How can an antibody cover a patch of nonpolar side chains while also satisfying the charged and polar groups around it? This site, on a Por secretion system C-terminal sorting domain-containing protein from Bacteroides, poses that problem. Its strands display valines, a cysteine and a tyrosine alongside glutamate and glutamine, and an adjoining loop carries isoleucine, arginine and lysine.

Target sequence: MEEHKSVTVKVDKAAGKIYVDGVLPNATLCLYHIRGKVVEVKQTQEESASFDLPCAGEYVLVVTHALSAPVVKQLVIE

Starting antibody Fv: VH: QVQLVQSGAEVKKPGASVKVSCKAFGYTFTDNDIHWVRQAPGQGLEWVGWIIIKYGVARYAQKFQGRVTMTRDTSISTAYMELSRLRSDDTAVYYCARQAEDDDGAIDSWGQGTMVTVSS VL: DIQMTQSPSSVSASVGDRVTIACQASQYIDKYLNWYQQRPGKAPQLLIYKASSLHSGVPSRFSGSGSGTDFTLTINSLQPEDFATYYCQQNGQLPYTFGGGTKLEIK

Predicted structure:
């Protein structure tokens, strides 16, 4: 069916968090501001990760893994 | 000194594809993103898209989605833009442009431009 | 997409004049507006970023102001080398968009 949609991102403003699920173990996740600044880079041993909610703005989450094509998700934080 | 050097002018027929190269000098290529901007003769600037060089991932303006691909080869510090199914209204100068690290993501360096002419 | 509207589309002025160019965004963009100068036959060059900050090496006669949706570029003592077309550009959200340009002609 839609294998490209296994990575999901949820913004929880009340918790102050961004939750990412459906990643491969040992994936690298980069939260990237559209104006060129890296907010945070992390690697997870699990199938999920989270980020503290950044300032309002438009972001791109890039998920990379040695065994898969990069996944890109656009995020708007209000 | 930052410099972006683009490939030479191209003449194409409708329906063909064109691939423009942009070689970077004077900085660490993977530290900055590249934008592509075009300008039809006598007209204004139009954003085509952007590639995050470090990760090789790109986003495009909606009107080009499905016809444009932006890639790079980090081993030779070169970015590429390929535009397919060309039409006469794709005739333009195509610029590659570097997103600044320090100027809040403004474009601080431009290539010299590549003229792409699409005619029957 | 955010539409950027520049006015006027062209202007003629004399050396030493003060020239003001306006740019209006169709949506709120905070201060994420940049100004570029393009001389005939040349690639554009950055003048001002984040509405009011001068790019390195840009003469102090150039200034920018505004926030939200309404922005202004001012040239306070027009010089012969300022003959060019000026573009505003928003980088507050994707896709980035440019104004239609203002052609400045020196009398």
């Amino acid at each position: 069916m839609e294998e490209h949609k296994s990575v999901t991102v949820k913004v929880d403003k009340a918790a102050g968090k961004i939750y990412v699920d459906g990643v491969l173990p040992n994936a690298t996740l980069c939260l990237y501001h559209i104006r060129g600044k890296v907010v945070e880079v992390k690697q997870t041993q699990e199938e999920s990760a989270s980020f503290d909610l950044p300032c309002a703005g438009e972001y791109v989450l890039v998920v990379t893994h040695a065994l898969s094509a990069p996944v890109v998700k656009q995020l708007v934080i209000e | 000194q930052v410099q972006l050097v683009q490939s030479g002018a191209e003449v194409k027929k409708p329906g063909a594809s064109v691939k423009v190269s942009c070689k970077a000098f004077g900085y660490t290529f993977t530290d900055n993103d590249i934008h592509w901007v075009r300008q039809a003769p006598g007209q204004g600037l139009e954003w085509v898209g952007w590639i995050i060089i470090k990760y090789g991932v790109a986003r495009y303006a909606q009107k080009f989605q499905g016809r444009v691909t932006m890639t790079r080869d980090t081993s030779i510090s070169t970015a590429y833009m390929e535009l397919s199914r060309l039409r006469s209204d794709d005739t333009a100068v195509y610029y590659c442009a570097r997103q600044a690290e320090d100027d809040d993501g403004a474009i601080d360096s431009w290539g010299q431009g590549t003229m792409v002419t699409v005619s029957s | 997409d955010i539409q950027m509207t520049q006015s006027p589309s062209s202007v003629s002025a004399s050396v030493g004049d003060r020239v003001t160019i306006a740019c209006q965004a169709s949506q709120y963009i905070d201060k994420y507006l940049n100004w570029y100068q393009q001389r005939p036959g040349k690639a554009p060059q950055l003048l001002i970023y984040k509405a009011s900050s001068l790019h390195s090496g840009v003469p102090s006669r150039f200034s920018g102001s505004g926030s939200g949706t309404d922005f202004t570029l001012t040239i306070n003592s027009l010089q012969p080398e300022d003959f060019a077309t000026y573009y505003c550009q928003q980088n507050g959200q994707l896709p980035y968009t440019f104004g239609g340009g203002t052609k400045l002609e020196i009398k």

HC and LC mark the antibody's heavy and light chains, each numbered sequentially. All structures and binding outcomes here are computed predictions, and none has been measured. Each candidate is made from, and compared with, the best design so far.

## HC position 55

Problem: After HC Y55->K, does binding to the target go down?

Solution: Yes, predicted binding drops sharply. The tyrosine in CDR-H2 rests against target C30 and V62, whereas the lysine variant cannot be placed reliably. A charge probably suits this nonpolar patch poorly. The starting design stays.

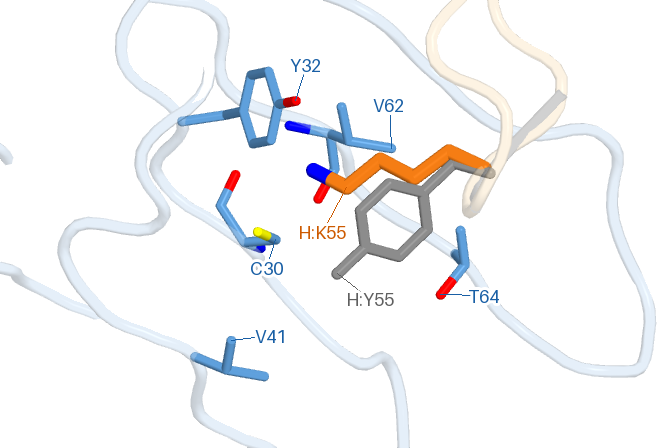
HC Y55->K laid onto the earlier pose, with the old side chain gray, the new one orange and target residues, including C30, Y32 and V62, blue. Only one of the repeated predictions is pictured each time, with dashes for its possible hydrogen bonds; a bond that most other predictions lack is treated as absent in the text.

## LC position 96

Problem: Is LC Y96->R a better binder, a worse one, or equivalent?

Solution: A better binder, by prediction. Both residues hydrogen-bond to the backbone of target I34. Elsewhere, HC D104 gains a salt bridge with target R35, which may outweigh the loss of HC Q99's bond to the I34 backbone. The change is kept.

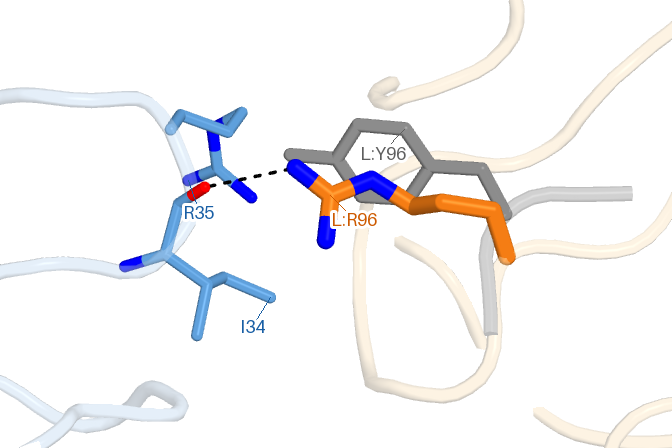
LC Y96->R beside target I34 and R35.

## HC position 105 and LC position 32

Problem: Do HC G105->Q and LC Y32->L together improve binding?

Solution: No, modelled binding is far worse. LC Y32 lies against target R35 and hydrogen-bonds to it, while HC G105 only grazes it. With both replaced, no dependable pose emerges. Losing the tyrosine or crowding the glycine's space could be responsible, and neither change is kept.

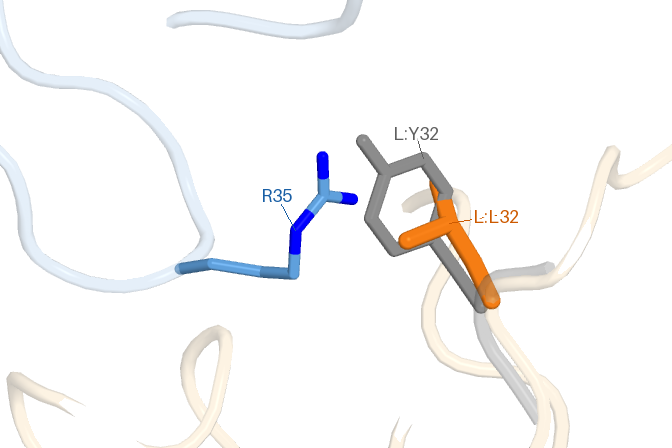
LC Y32->L laid onto the earlier pose, near target R35.

## HC position 55 again

Problem: Does the HC Y55->L variant gain or lose affinity?

Solution: It gains predicted affinity. Leucine covers target C30 and V62 as tyrosine does, perhaps with a better fit. HC R59 gains contact with target Q74 and HC Q99 recovers its bond to the target I34 backbone, although HC V57 leaves target P70. This becomes the best design so far.

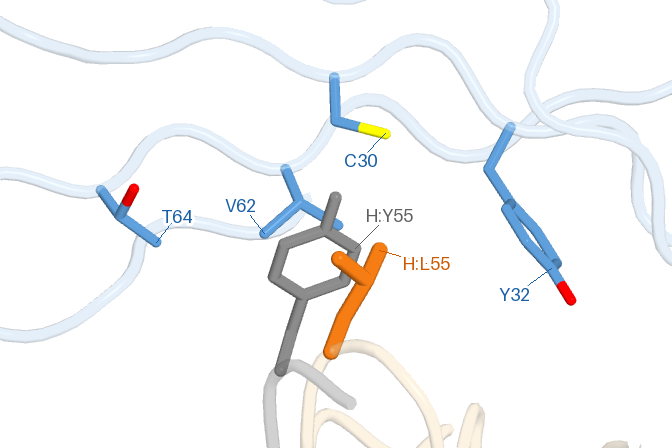
HC Y55->L with target C30, Y32, V62 and T64.

## HC position 104

Problem: What happens to affinity with HC D104->T?

Solution: Computed affinity falls. Both residues only brush target R35 here, but HC Q99 loses its bond to the target I34 backbone and LC R96 stops packing against I34. Aspartate may help position these neighbours, and it stays.

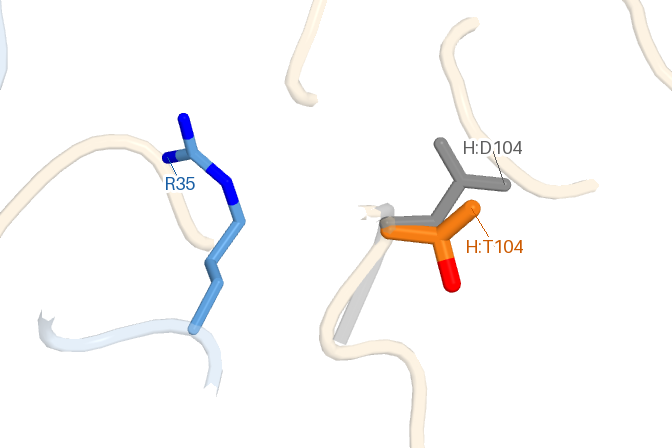
HC D104->T near target R35.

## HC position 52

Problem: If we introduce HC I52->L, should we expect improvement?

Solution: No, expect a steep decline. Isoleucine sits against target Y32, and the leucine candidate has no reliable pose. The two residues are the same size, so the position of the branch probably matters. Isoleucine is retained.

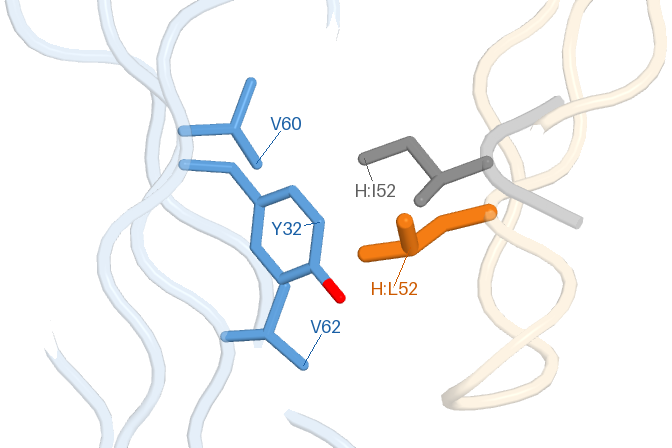
HC I52->L with target Y32, V60 and V62.

## HC position 59

Problem: Does binding go down after HC R59->Y?

Solution: Yes, it is predicted to weaken. Arginine lies along target V72 and Q74 and hydrogen-bonds to Q74, while tyrosine keeps only the Q74 interactions. New contacts elsewhere, with target P70, E58 and Q74, apparently fail to compensate. Arginine stays.

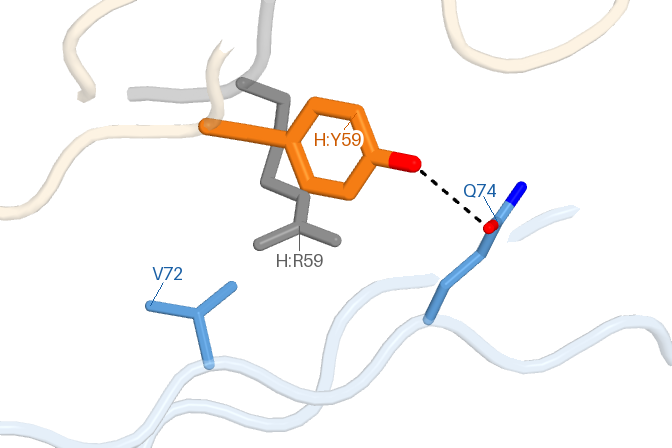
HC R59->Y beside target V72 and Q74.

## LC position 96 again

Problem: Is LC R96->Q better, worse, or equivalent?

Solution: It is a worse binder in the model. Arginine touches target I34 and bonds to its backbone, but glutamine makes no lasting contact. It is probably too short to reach where tyrosine and arginine do, and is set aside.

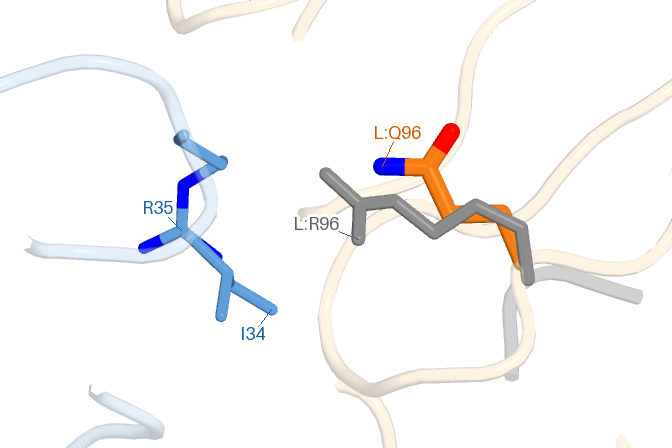
LC R96->Q with target I34 and R35.

## HC position 103 and LC position 93

Problem: Do HC D103->Q and LC Q93->K make the antibody bind better?

Solution: No, predicted binding stays about the same. Before and after, HC 103 has no stable target contact and LC 93 only skims target I34 and E58. Such peripheral positions may tolerate a shift in charge. Neither change is carried forward.

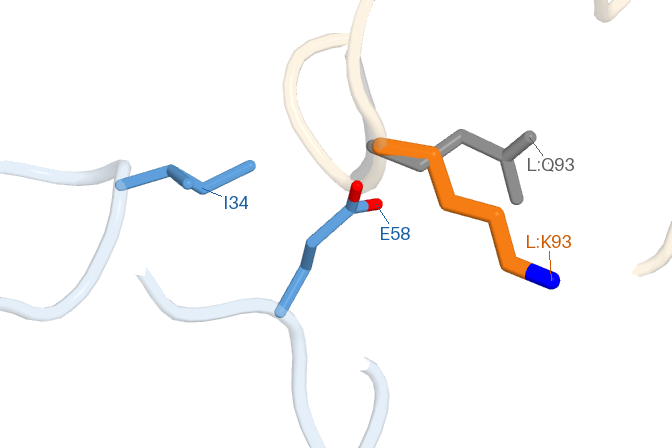
LC Q93->K near target I34 and E58.

## HC position 59 again

Problem: Does HC R59->E gain or lose affinity?

Solution: It loses a great deal of predicted affinity. Glutamate still touches target V72 but gives up Q74, and HC W50 loses target V60. Tyrosine keeps the Q74 bond and costs less, which suggests that this bond matters, though reversing the charge may also hurt. Arginine remains.

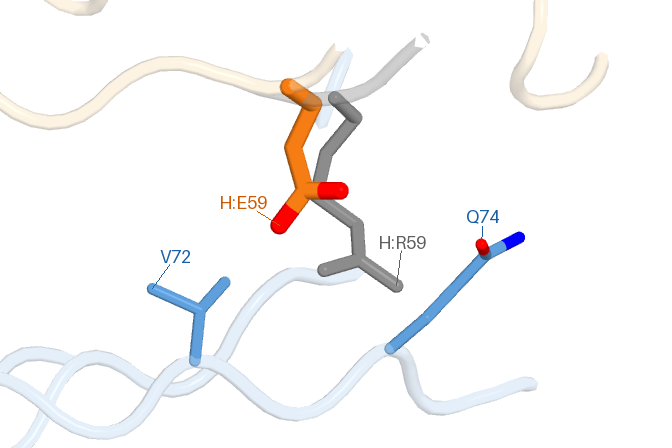
HC R59->E beside target V72 and Q74.

## Another residue at HC position 55

Problem: What happens to affinity when HC L55->F is introduced?

Solution: Modelled affinity falls, so leucine stays. Both residues contact target C30 and V62, and HC V57 even regains target P70, so the contacts do not explain the decline. Together with tyrosine's result, it suggests that this patch prefers a compact aliphatic group to a ring.

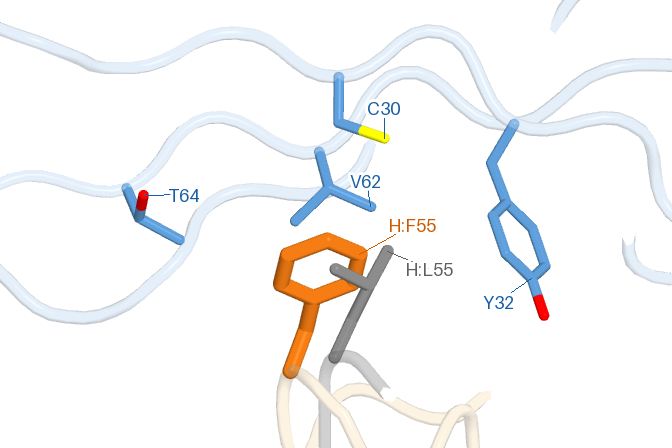
HC L55->F with target C30, Y32, V62 and T64.

## HC position 100

Problem: Should we expect HC A100->N to improve the binder?

Solution: Yes, improvement is expected, and the change is kept. Alanine scarcely reaches target R35 and asparagine has no persistent target contact, so direct contacts offer no explanation. An effect on the shape of CDR-H3 is possible.

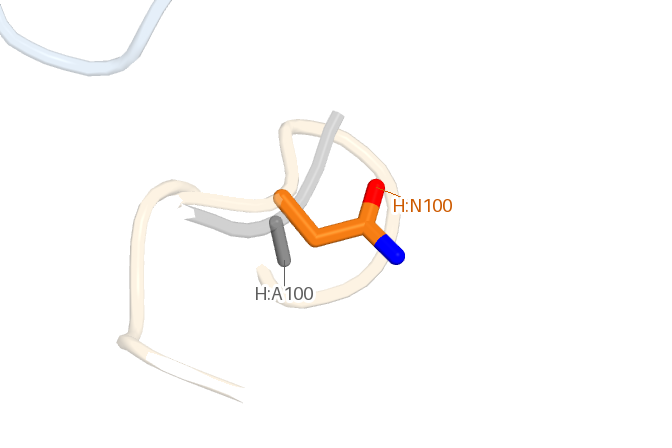
HC A100->N, with no target residue close enough to draw.

## HC position 52 again

Problem: With HC N100 in place, does binding go down after HC I52->L?

Solution: Yes, predicted binding again drops steeply. Leucine touches target Y32 as isoleucine does, but HC W50 and LC R96 lose their packing against target I34, as does HC R59 against target Q74. HC D104 gains a salt bridge to target R35, yet the altered branching seems to unsettle the wider interface. Isoleucine stays.

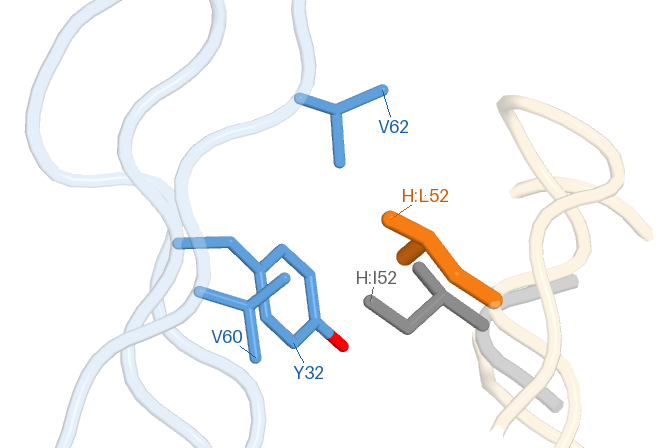
HC I52->L near target Y32, V60 and V62.

## HC positions 101 and 103

Problem: Is HC E101->K with HC D103->L better, worse, or equivalent?

Solution: It is predicted to bind better. HC 101 trades contact with target K37 for G36, while HC 103 still has no steady partner on the target. Removing two negative charges near a basic loop may help, but neither change can be credited alone. Both are carried forward.

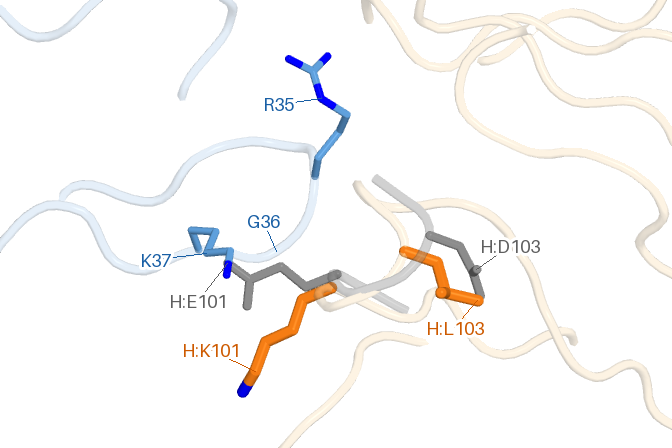
HC E101->K and HC D103->L with target R35, G36 and K37.

## HC position 50

Problem: Does HC W50->I strengthen binding?

Solution: No, computed binding is much weaker. Tryptophan spans target Y32, I34 and V60, whereas isoleucine hardly reaches Y32, and HC R59 also loses its packing against target Q74. The smaller side chain probably cannot replace the broad ring, so tryptophan stays.

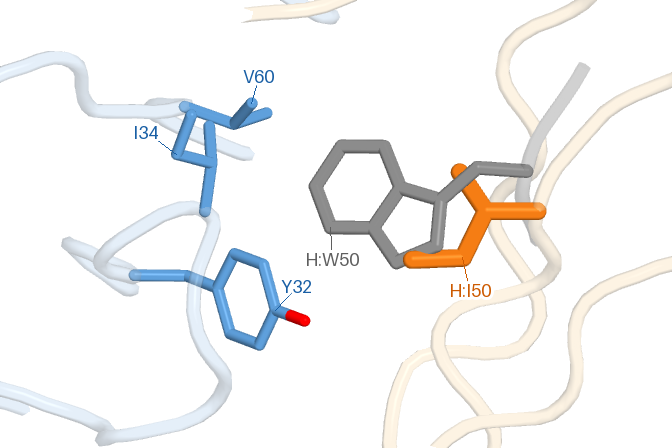
HC W50->I with target Y32, I34 and V60.

## HC position 33

Problem: Does the HC D33->N variant gain or lose affinity?

Solution: It loses predicted affinity by a wide margin. Asparagine keeps the hydrogen bond to target Y32 but no longer packs against it. Packing is also lost between HC W50 and target V60, and between HC R59 and target Q74. The charged aspartate may hold the tyrosine more firmly, and it is retained.

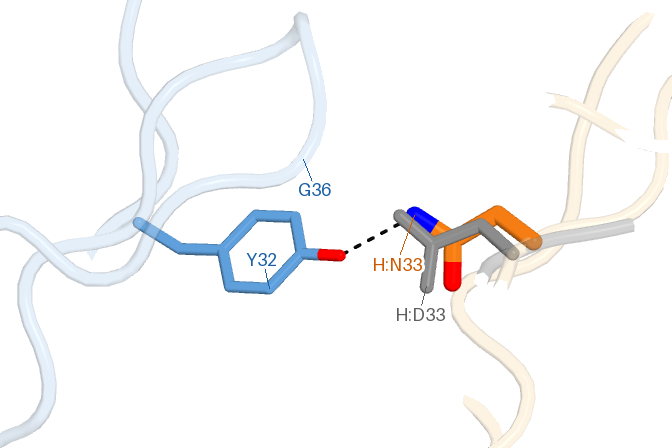
HC D33->N beside target Y32 and G36.

## LC position 32 again

Problem: What happens to affinity with LC Y32->W?

Solution: Predicted affinity holds about steady. Tryptophan lies against target R35 without tyrosine's hydrogen bond, suggesting that an aromatic face against the arginine supplies much of what is needed. Tyrosine stays.

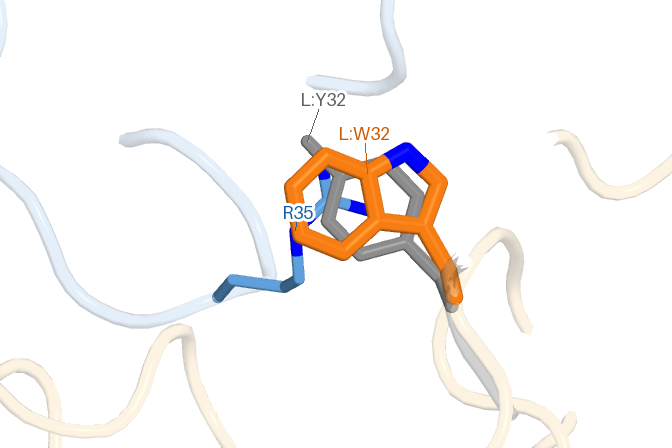
LC Y32->W beside target R35.

## HC position 105 again

Problem: If we introduce HC G105->E, should the binder improve?

Solution: No, expect a decline. Glycine only grazes target R35, while glutamate meets target K37 in a shifted pose. New contacts form with target G36 and I34, but HC D33 loses its hold on target Y32 and HC W50 leaves I34. There may be too little room for a side chain in the original pose, and glycine stays.

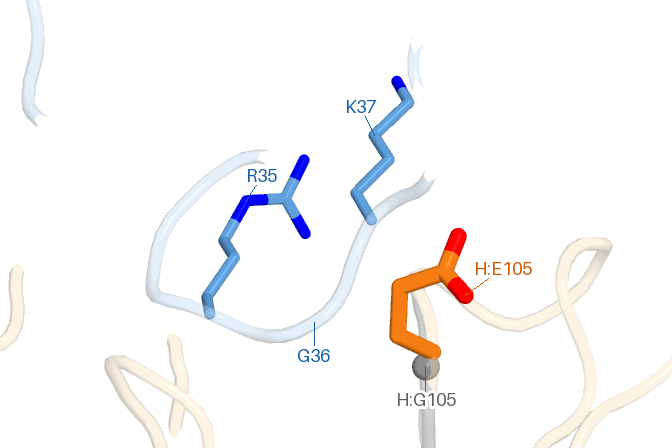
HC G105->E with target R35, G36 and K37, the old binder laid onto the new pose.

## What this target wants

The best design overall carries HC Y55->L, A100->N, E101->K and D103->L, plus LC Y96->R. It is predicted to bind far better than the start, with a confidently modelled interface.

Its sequence: VH: QVQLVQSGAEVKKPGASVKVSCKAFGYTFTDNDIHWVRQAPGQGLEWVGWIIIKLGVARYAQKFQGRVTMTRDTSISTAYMELSRLRSDDTAVYYCARQNKDLDGAIDSWGQGTMVTVSS VL: DIQMTQSPSSVSASVGDRVTIACQASQYIDKYLNWYQQRPGKAPQLLIYKASSLHSGVPSRFSGSGSGTDFTLTINSLQPEDFATYYCQQNGQLPRTFGGGTKLEIK

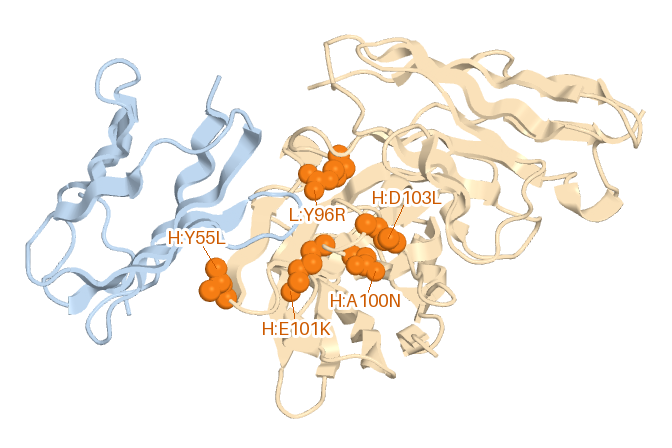
The whole final complex, with the target pale blue, the binder pale orange and side chains that differ from the start as orange spheres.

Along the target's strands, the predictions favor closely fitted nonpolar shapes: a broad HC W50 over target Y32, V60 and nearby I34, a beta-branched HC I52 against target Y32, and an aliphatic HC L55 on target C30 and V62. They also favor an acidic HC D33 bonded to target Y32 and a long HC R59 reaching target V72 and Q74.

At the target's loop, they favor an aromatic residue at LC 32 against target R35, and a long hydrogen-bond donor at LC 96, preferably arginine, for the target I34 backbone. In CDR-H3, where HC Q99 bonds to that loop's backbone, they favor HC N100, the HC K101 and L103 pair, and keeping HC D104 and G105.

They argue against lysine or rings at HC 55, an acid at HC 59 and a smaller side chain at HC 50. Even the seemingly conservative HC I52->L and HC D33->N carry large predicted costs.